The target surface covered by this binder is a groove and its rim: helices rich in leucine and histidine, next to a short strand and loops that offer nonpolar side chains and exposed backbone. Charged residues of both signs sit around the edges, so a binder here has to combine greasy packing with well-placed polar groups.

The target is a VWFA domain-containing protein from Micromonosporaceae. VWFA domains are a widespread fold, often involved in protein-protein contacts.

Target sequence: MYVLADASGSTVRDGFHEGVHLALPHLVHLADERDARFCLAAYGDDAGLRVALIGAGDLTVIPRIPAGGLSSLAAGLRVVAAAIEHDTSQLRSDGMEPGPPATLVLAHGLGTDRDEAVLEARRPLAGRLHVSAPGEDRLAFTGLGATVHPMRLGDAGTVAASVVTAARQAWPASGSTQ

The binder is a 75-residue miniprotein.

Starting binder sequence: MEEEKFGYREVKLGDNEVKVLFARNEKYLFASIVFSYGDFYYFVEKEFPPDADEDEAAEEIEKAANKLYEKVKAR

Predicted complex (target, then binder):
């Protein structure tokens, strides 16, 4: 499970930043329930890993993700693409065959990149791409070959519920409907 | 396919109010608190039976969160 969270300066509004952090224990719990590892990256002042790919079972402390800077989704996608390639190679060298990866982007707005830069960063990203974004921004993400999930802004609880709902759709239970 | 119903409560963490986020489905009620201290976010979480009472669950997770908060502050 790869989560890429917008941490730009604009995320301090409408409950986004607090709501994303409120959702984190539920995302970690979902990863554990899916027998999946958890990775968290952020894009704002810089783009980088905040939690490298780890087993979800005992993750109870995460570095604070300060909000600030401009929103470069392309930089964030490149970080996750590189992390997926590294992690896949490492798992195979350990004698494992990882399942296909999936990435959930938590976006607050369209960001500052040119469309071509985002498409170039998307191309090397292995696996499925999901985006949770405010309703007015949804069409901007459909061109990335992403499944787009609506996010309701307003307060942290509403944002957190939107995020957890998107994640459950992105990582559905195997056999739970049988 | 998996439907969840969300809820939240405000509880005390020391002198401050924090949110408990609930997610309920057919299998469980999951409750969590997130708080920041220093350079970190800390999580307290628990799985309850799917028919558990949210007010009772909130009291239990509030106690666990305050225990962790006091431990973190004492560093």
């Amino acid at each position: 499970m790869y989560v890429l969270a917008d941490a730009s300066g604009s995320t301090v509004r409408d409950g986004f930043h607090e709501g994303v952090h409120l959702a984190l224990p539920h995302l970690v719990h979902l990863a554990d329930e899916r027998d999946a590892r958890f990775c968290l990256a952020a894009y704002g002042d810089d783009a980088g890993l905040r939690v490298a790919l780890i087993g979800a079972g005992d993750l109870t402390v995460i570095p604070r993700i300060p909000a600030g800077g401009l929103s470069s989704l392309a930089a964030g996608l490149r970080v996750v693409a590189a992390a997926i390639e590294h992690d896949t190679s490492q798992l195979r060298s350990d004698g494992m065959e990882p399942g296909p990866p999936a990435t959930l982007v938590l976006a607050h707005g369209l960001g500052t990149d040119r469309d071509e830069a985002v498409l170039e960063a998307r191309r090397p990203l292995a696996g499925r791409l999901h985006v949770s974004a405010p309703g007015e921004d949804r069409l901007a993400f459909t061109g990335l070959g992403a499944t787009v999930h609506p996010m309701r802004l307003g307060d942290a609880g509403t944002v957190a519920a939107s995020v957890v709902t998107a994640a459950r759709q992105a990582w559905p239970a195997s056999g739970s409907t049988q | 396919m998996e439907e969840e119903k969300f809820g939240y409560r405000e509880v005390k963490l020391g002198d401050n109010e924090v949110k408990v986020l609930f997610a309920r489905n057919e299998k469980y009620l999951f409750a969590s608190i997130v708080f920041s201290y220093g350079d970190f976010y800390y999580f307290v979480e628990k799985e309850f039976p799917p028919d558990a009472d949210e007010d009772e669950a909130a009291e239990e997770i509030e106690k666990a969160a305050n225990k962790l908060y006091e431990k973190v502050k004492a560093r």

Structures and binding effects alike are computed here; none has been measured.

The starting binder lays a sheet against this surface. Its F30, S32 and V34 on strand 3 and F43 on strand 4 meet the target around P25, while its F40, Y41 and Y42 run along target residues 61 to 64. At the other side, its E2, E4 and Y28 lie near target E33 and R168. Each variant below is compared with the reference, meaning the leading design at that point, which at first is the starting binder.

What does the triple variant E2Q, F6L, L21Y do to binding?

Prediction: affinity falls by a large margin, and the reference stays. In the reference, the binder's loop residue E2 pairs with target R34 and R168 but also sits near the like-charged E33. F6 on strand 1 packs against A161 and V164, and L21 on strand 2 against L22 and H26. The variant's pose is too uncertain to compare contacts, so no single mutation can be blamed.

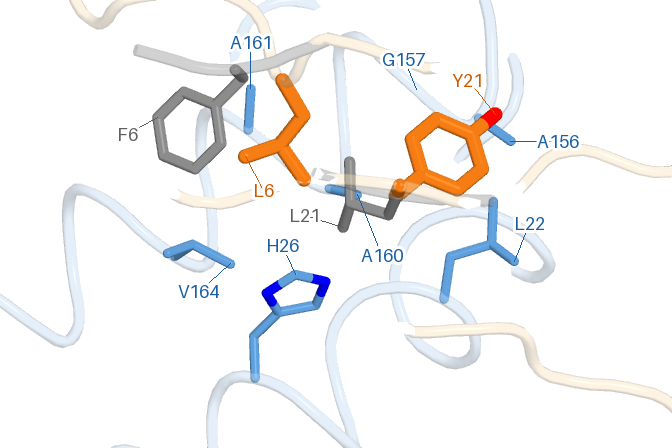
Close-up of F6L and L21Y, with the old side chains gray, the new ones orange and target residues including L22, H26, A161 and V164 blue. Throughout, dashed lines are the polar contacts of just the one model drawn; the text goes by what most predictions agree on, which may be fewer bonds.

What if the binder's Y28, on strand 3, becomes phenylalanine (Y28F)?

Prediction: the modelled interaction gets much weaker, so the reference is kept. Y28 packs on target H29 and E33 and hydrogen-bonds to E33 and R168. F28 keeps the packing but loses both hydrogen bonds. The likely reason is the missing hydroxyl, which leaves polar target groups without a partner.

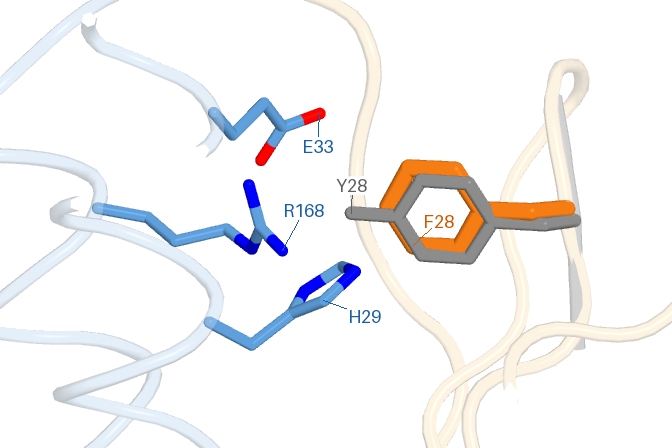
Close-up of Y28F beside target residues H29, E33 and R168.

How does the triple variant Y28F, F40L, Y42D compare?

Prediction: it is computed to be strongly unfavorable, and the reference is unchanged. Besides the Y28 contacts already described, the reference has F40 on strand 4 packing on target V61 and P63, and Y42 packing on V61. The new pose is not reliable enough to show what replaces them. Y28F is costly by itself, but the shares of F40L and Y42D remain unknown.

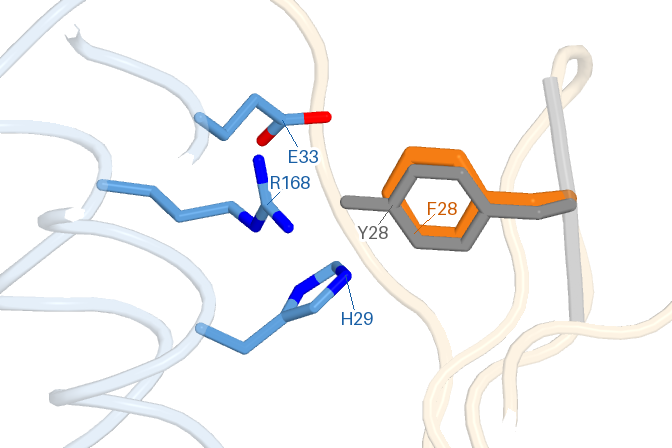
Close-up of Y28F, with the variant laid onto the earlier design's pose, near target H29, E33 and R168.

What follows from F43S, on the binder's strand 4?

Prediction: affinity falls, and the mutation is not carried forward. F43 packs on target L24, P25, T60 and I62, and its backbone hydrogen-bonds with the backbone of T60. S43 keeps only a marginal contact with P25, and the binder's V34 also loses its packing on L22. A small polar side chain probably cannot fill the nonpolar space that phenylalanine occupies.

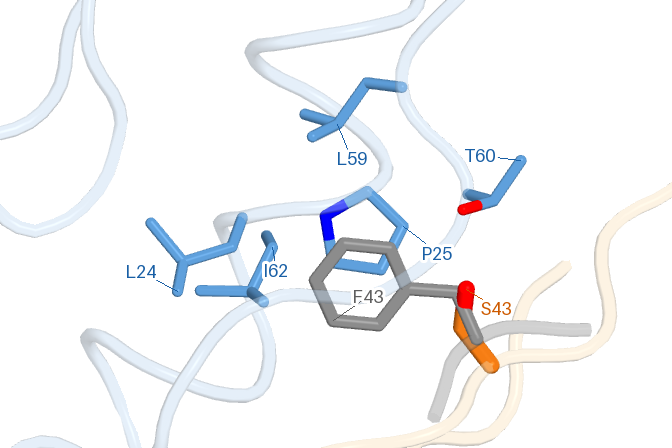
Close-up of F43S among target residues L24, P25, L59, T60 and I62.

Does the triple variant V34M, S36D, Y41L help or hurt?

Prediction: it hurts badly, leaving the reference in place. On strand 3, M34 trades V34's packing on target L22 for packing on H21, while D36 gains a salt bridge with R64. On strand 4, L41 keeps the listed contacts of Y41 with H21, I62 and R64. Elsewhere, the binder's L21 loses both its packing and its backbone hydrogen bond to H26, and Y28 no longer packs on H29. Those losses may outweigh the new salt bridge, though the mutations cannot be separated.

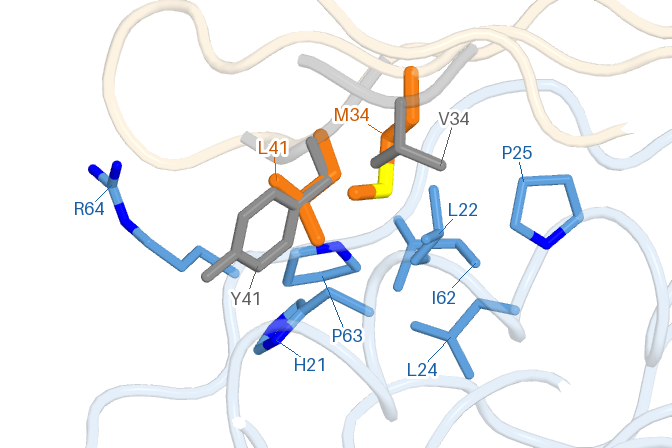
Close-up of V34M and Y41L, with target residues including H21, L22, P25, I62 and R64.

What is the effect of E2Y, S32Y and S36E together?

Prediction: the interaction is modelled as far weaker, and the reference holds. Before the change, the binder's E2 pairs with target R34 and R168, S32 packs on P25 and hydrogen-bonds to H26, and S36 only grazes R64. No trustworthy pose emerges for the variant, so its contacts cannot explain the drop or divide it among the three mutations.

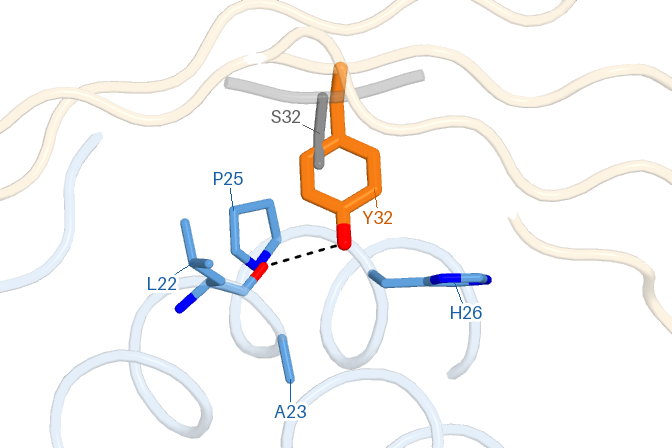
Close-up of S32Y near target residues L22, A23, P25 and H26.

And A23S, F30Q, G38Q as one variant?

Prediction: affinity drops steeply, so none of the three is kept. The binder's A23 and G38 lie at the margin, slightly touching target H26 and R64, and their replacements do the same. F30, on strand 3, packs on P25, H26 and H29; Q30 loses P25. Swapping an aromatic side chain for a polar one is a plausible cost, but this variant does not isolate it.

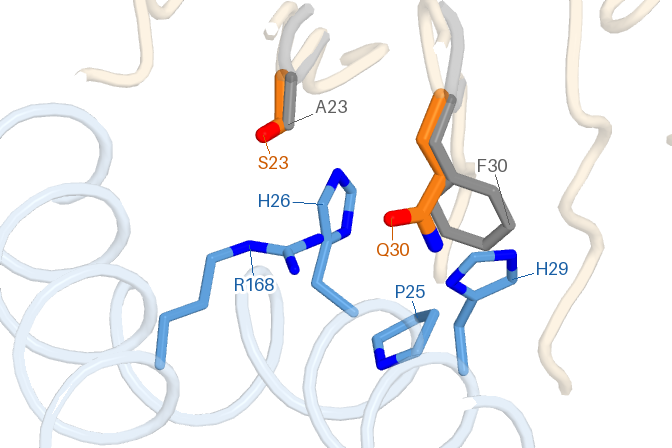
Close-up of A23S and F30Q, with target residues P25, H26, H29 and R168.

What happens when L21I, F30L and Y41L are combined?

Prediction: the combination is computed to be unfavorable, and the reference stands. I21 preserves L21's packing on target L22 and H26 and its backbone hydrogen bond to H26. L30 gives up P25 but still packs on H26 and H29. L41 retains its earlier contacts and adds packing on I62. So many contacts survive that they do not explain the decline.

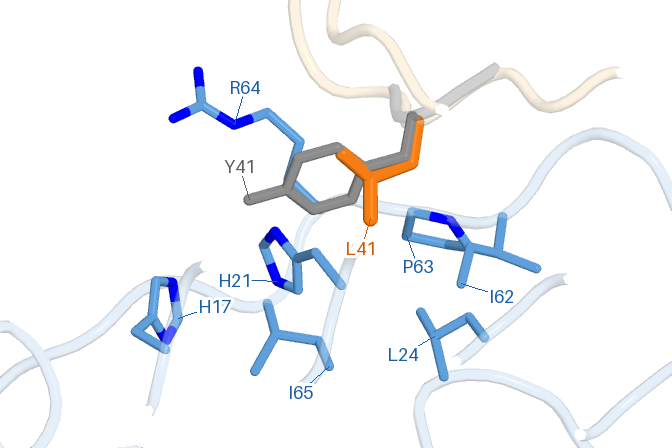
Close-up of Y41L among target residues including H21, I62, P63 and R64.

Can the binder's S32 become threonine (S32T)?

Prediction: not without a large fall in affinity; serine stays in the reference. S32 packs on target P25 and hydrogen-bonds to H26. T32 keeps both interactions and adds packing on H26. Y28 gains a hydrogen bond to H29, while E47 loses its own to that residue. The extra methyl group may fit poorly, but the contacts alone do not account for so large a penalty.

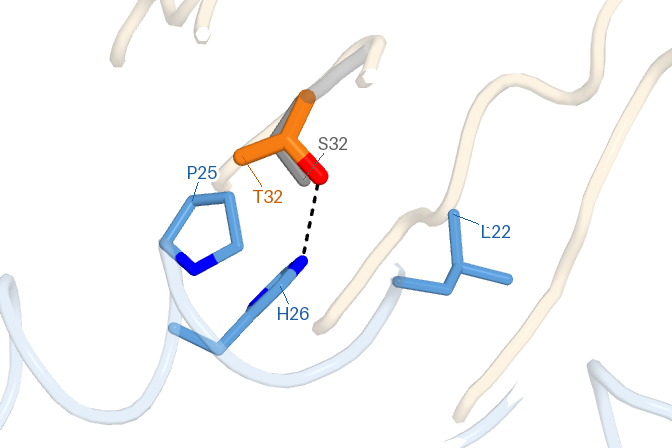
Close-up of S32T near target residues L22, P25 and H26.

How does the triple variant N25E, S32E, E47K fare?

Prediction: it weakens the modelled interaction and is set aside. There are real gains: the binder's E25 forms a salt bridge with target R168, K47 forms one with E33, and E32 hydrogen-bonds to the backbone of H26. In exchange, E2 loses its salt bridges with R34 and R168, and L21 stops packing on L22. New charge pairs may simply fail to repay those losses, and the result belongs to the set.

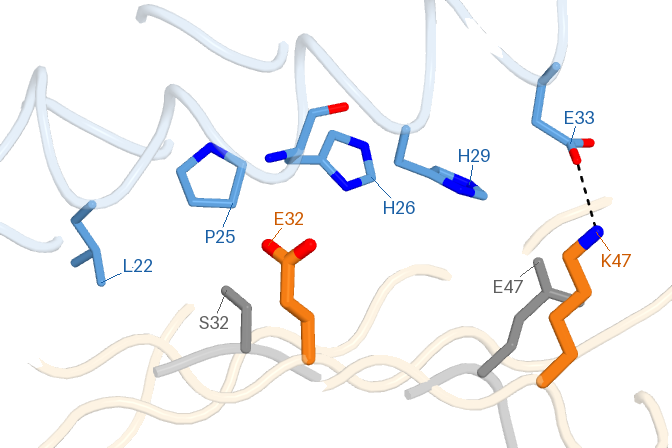
Close-up of S32E and E47K with target residues L22, P25, H26, H29 and E33.

What does F30N do on its own?

Prediction: affinity falls, and F30 remains in the reference. Phenylalanine packs on target P25, H26 and H29, whereas N30 reaches only the two histidines. The binder's E45 picks up packing on H29. Asparagine is smaller and polar, so it probably offers less to this partly nonpolar patch.

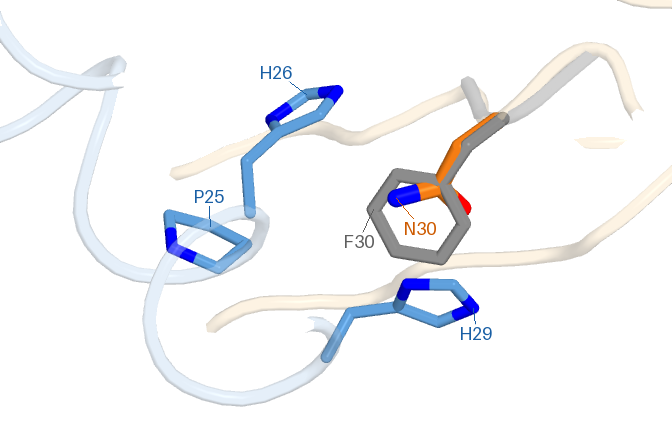
Close-up of F30N beside target residues P25, H26 and H29.

What about E45Q, on strand 4 of the binder?

Prediction: affinity rises, and the variant becomes the new reference. Both E45 and Q45 make only slight contact with target P25. Elsewhere, Y41 gains packing on I62 while V34 loses packing on L22. Glutamine removes a negative charge at similar size, which may suit this spot, but the contacts do not show why it helps.

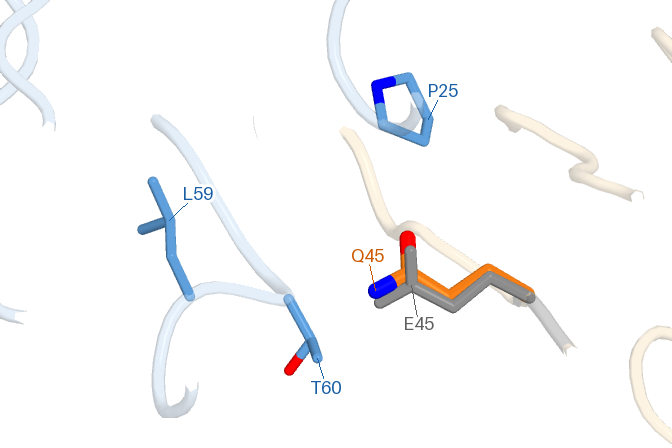
Close-up of E45Q near target residues P25, L59 and T60.

With Q45 now in the reference, what does V34I change?

Prediction: affinity is essentially unchanged, so V34 stays. In this reference V34 packs on target P25 alone; I34 reaches H21, L22, L24 and P25. The binder's F43 also gains packing on V28, and E47 on H29. The larger nonpolar side chain plausibly explains the broader contact, yet this brings no computed gain by itself.

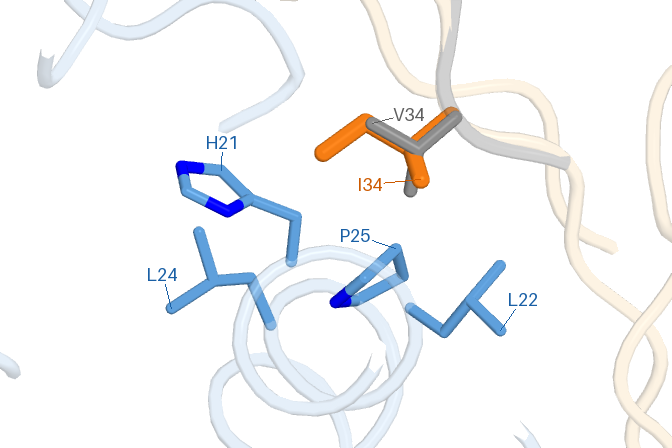
Close-up of V34I among target residues H21, L22, L24 and P25.

Is F30L tolerated as a single mutation?

Prediction: yes, with binding computed to be about level, and the reference is not replaced. L30 loses F30's packing on target P25 but keeps H26 and H29, while the binder's Q45 now packs on P25. Leucine is still nonpolar, which may be why it is accepted where asparagine is not.

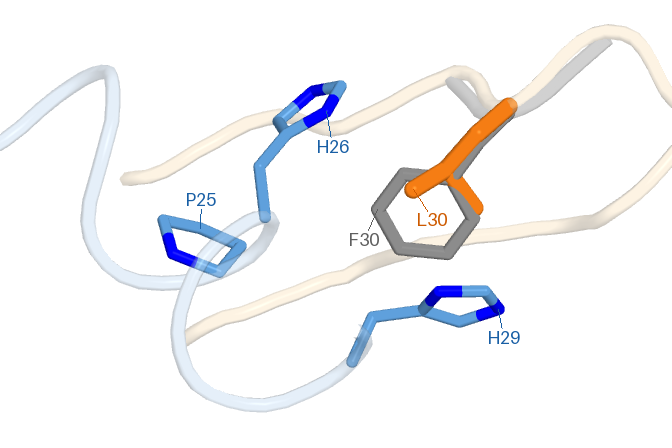
Close-up of F30L with target residues P25, H26 and H29.

What does Y42H do on the binder's strand 4?

Prediction: it leaves affinity roughly where it was, and Y42 is retained. Tyrosine and histidine both pack on target V61. The binder's L21 loses its packing on L22. Histidine is also an aromatic ring, which may be enough for this contact.

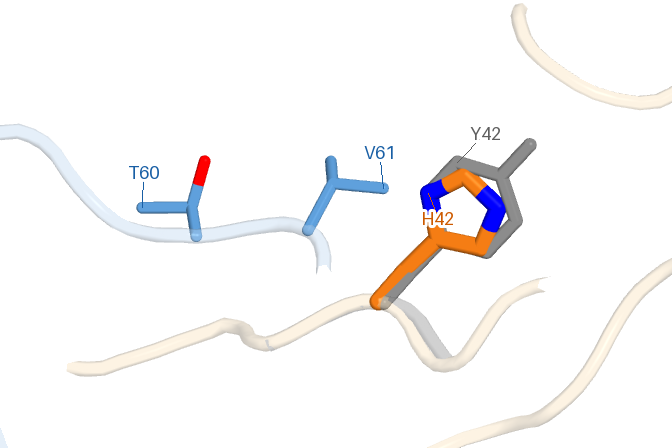
Close-up of Y42H beside target residues T60 and V61.

How does the triple variant L21V, D39R, E47H compare?

Prediction: the modelled interaction becomes weaker, and the reference is unchanged. V21 keeps packing on target L22 but loses H26 altogether, including the backbone hydrogen bond. R39 preserves the backbone pairing with R64, and H47 adds packing on H29 to the existing hydrogen bond. The binder's S32 and Y41 lose hydrogen bonds to H26 and H21. Lost contacts with the histidines may matter, but no one mutation can be held responsible.

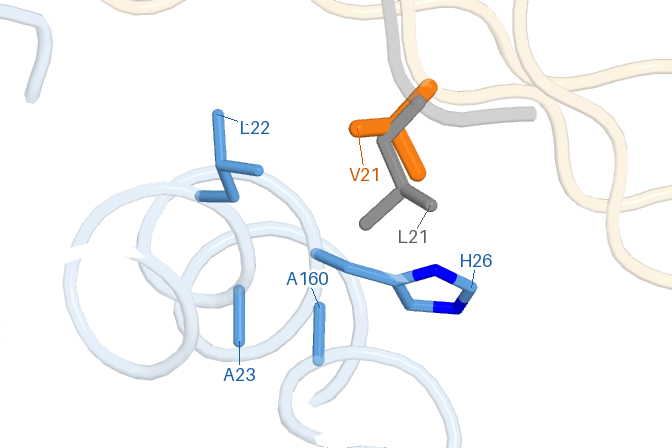
Close-up of L21V near target residues L22, A23, H26 and A160.

What if the binder's L21 becomes tryptophan (L21W)?

Prediction: this is computed to be strongly unfavorable, and leucine stays. W21 still packs on target L22 and adds G157 and A160, but loses both the packing and the backbone hydrogen bond to H26. K19 stops packing on L22, and S32 loses its hydrogen bond to H26. The much larger side chain probably disturbs its neighbors.

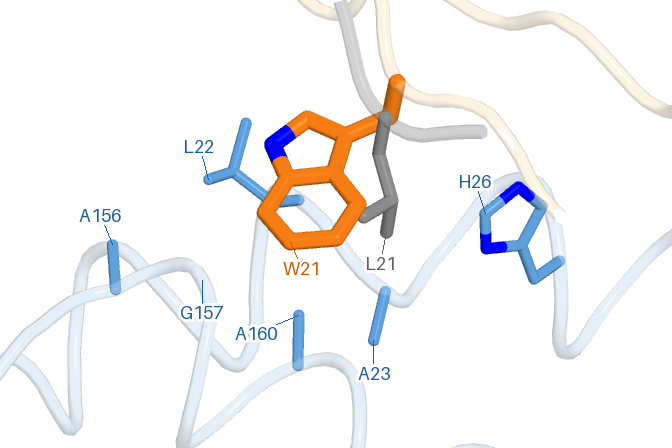
Close-up of L21W with target residues including L22, H26, G157 and A160.

What is the result of F30L, V34I and Q45S together?

Prediction: affinity rises, and all three mutations enter the reference. L30 gives up target P25 but holds H26 and H29, while I34 packs on H21, L22, L24 and P25. S45 makes no lasting contact. The binder's F43 exchanges L24 for V28 and L59, and E47 adds packing on H29. F30L and V34I are each neutral alone, so the gain may come from the combination or from Q45S, which is not tested separately.

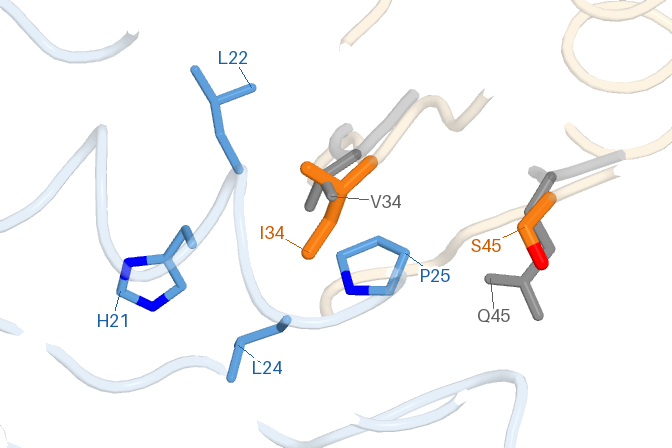
Close-up of V34I and Q45S near target residues H21, L22, L24 and P25.

This last variant is the overall leader. It differs from the starting binder by F30L, V34I and E45S, its predicted affinity is far higher, and its modelled interface is confident.

Final binder sequence: MEEEKFGYREVKLGDNEVKVLFARNEKYLLASIIFSYGDFYYFVSKEFPPDADEDEAAEEIEKAANKLYEKVKAR

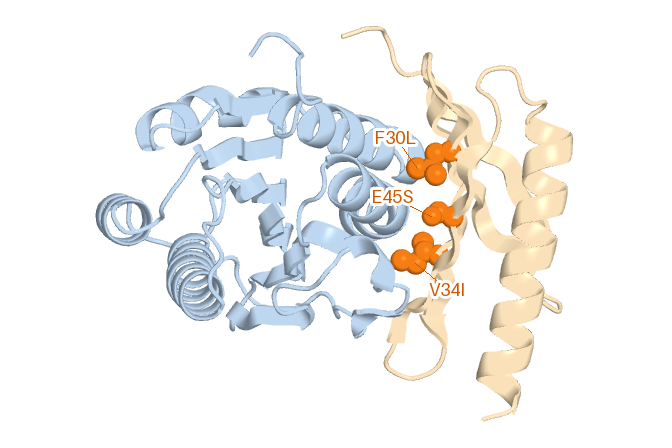
The whole final complex, with the target pale blue, the binder pale orange and the side chains that differ from the start shown as orange spheres.

What does this target want from a binder? The predictions favor a nonpolar core around target L22, P25 and I62. The binder's F43 should stay large and nonpolar, since serine is unfavorable there. Position 30 accepts phenylalanine or leucine but not asparagine, and glutamine appears only in a losing combination. At position 34, valine and isoleucine both serve; methionine is seen only in a losing set.

Position 21 favors leucine. Tryptophan fails alone, while tyrosine, isoleucine and valine occur only in losing combinations, so their own effects are uncertain. Contact with target H26 is worth preserving here.

Polar precision matters too. Y28 should keep its hydroxyl, given its hydrogen bonds to target E33 and R168. S32 should stay serine: even threonine is costly, and tyrosine and glutamate appear only in losing sets. At position 45, glutamine is favored over glutamate, and serine works within the final combination, so an uncharged side chain looks safest.

Along the edge, Y42 can become histidine without a computed loss, whereas aspartate there is tested only in a losing group. The binder's E4 and K19 form salt bridges with target R168 and E18, and are sensible to keep, though neither is tested by mutation. The predictions advise against polar replacements in the nonpolar core, bulk at position 21, and new charge pairs bought at the expense of existing contacts.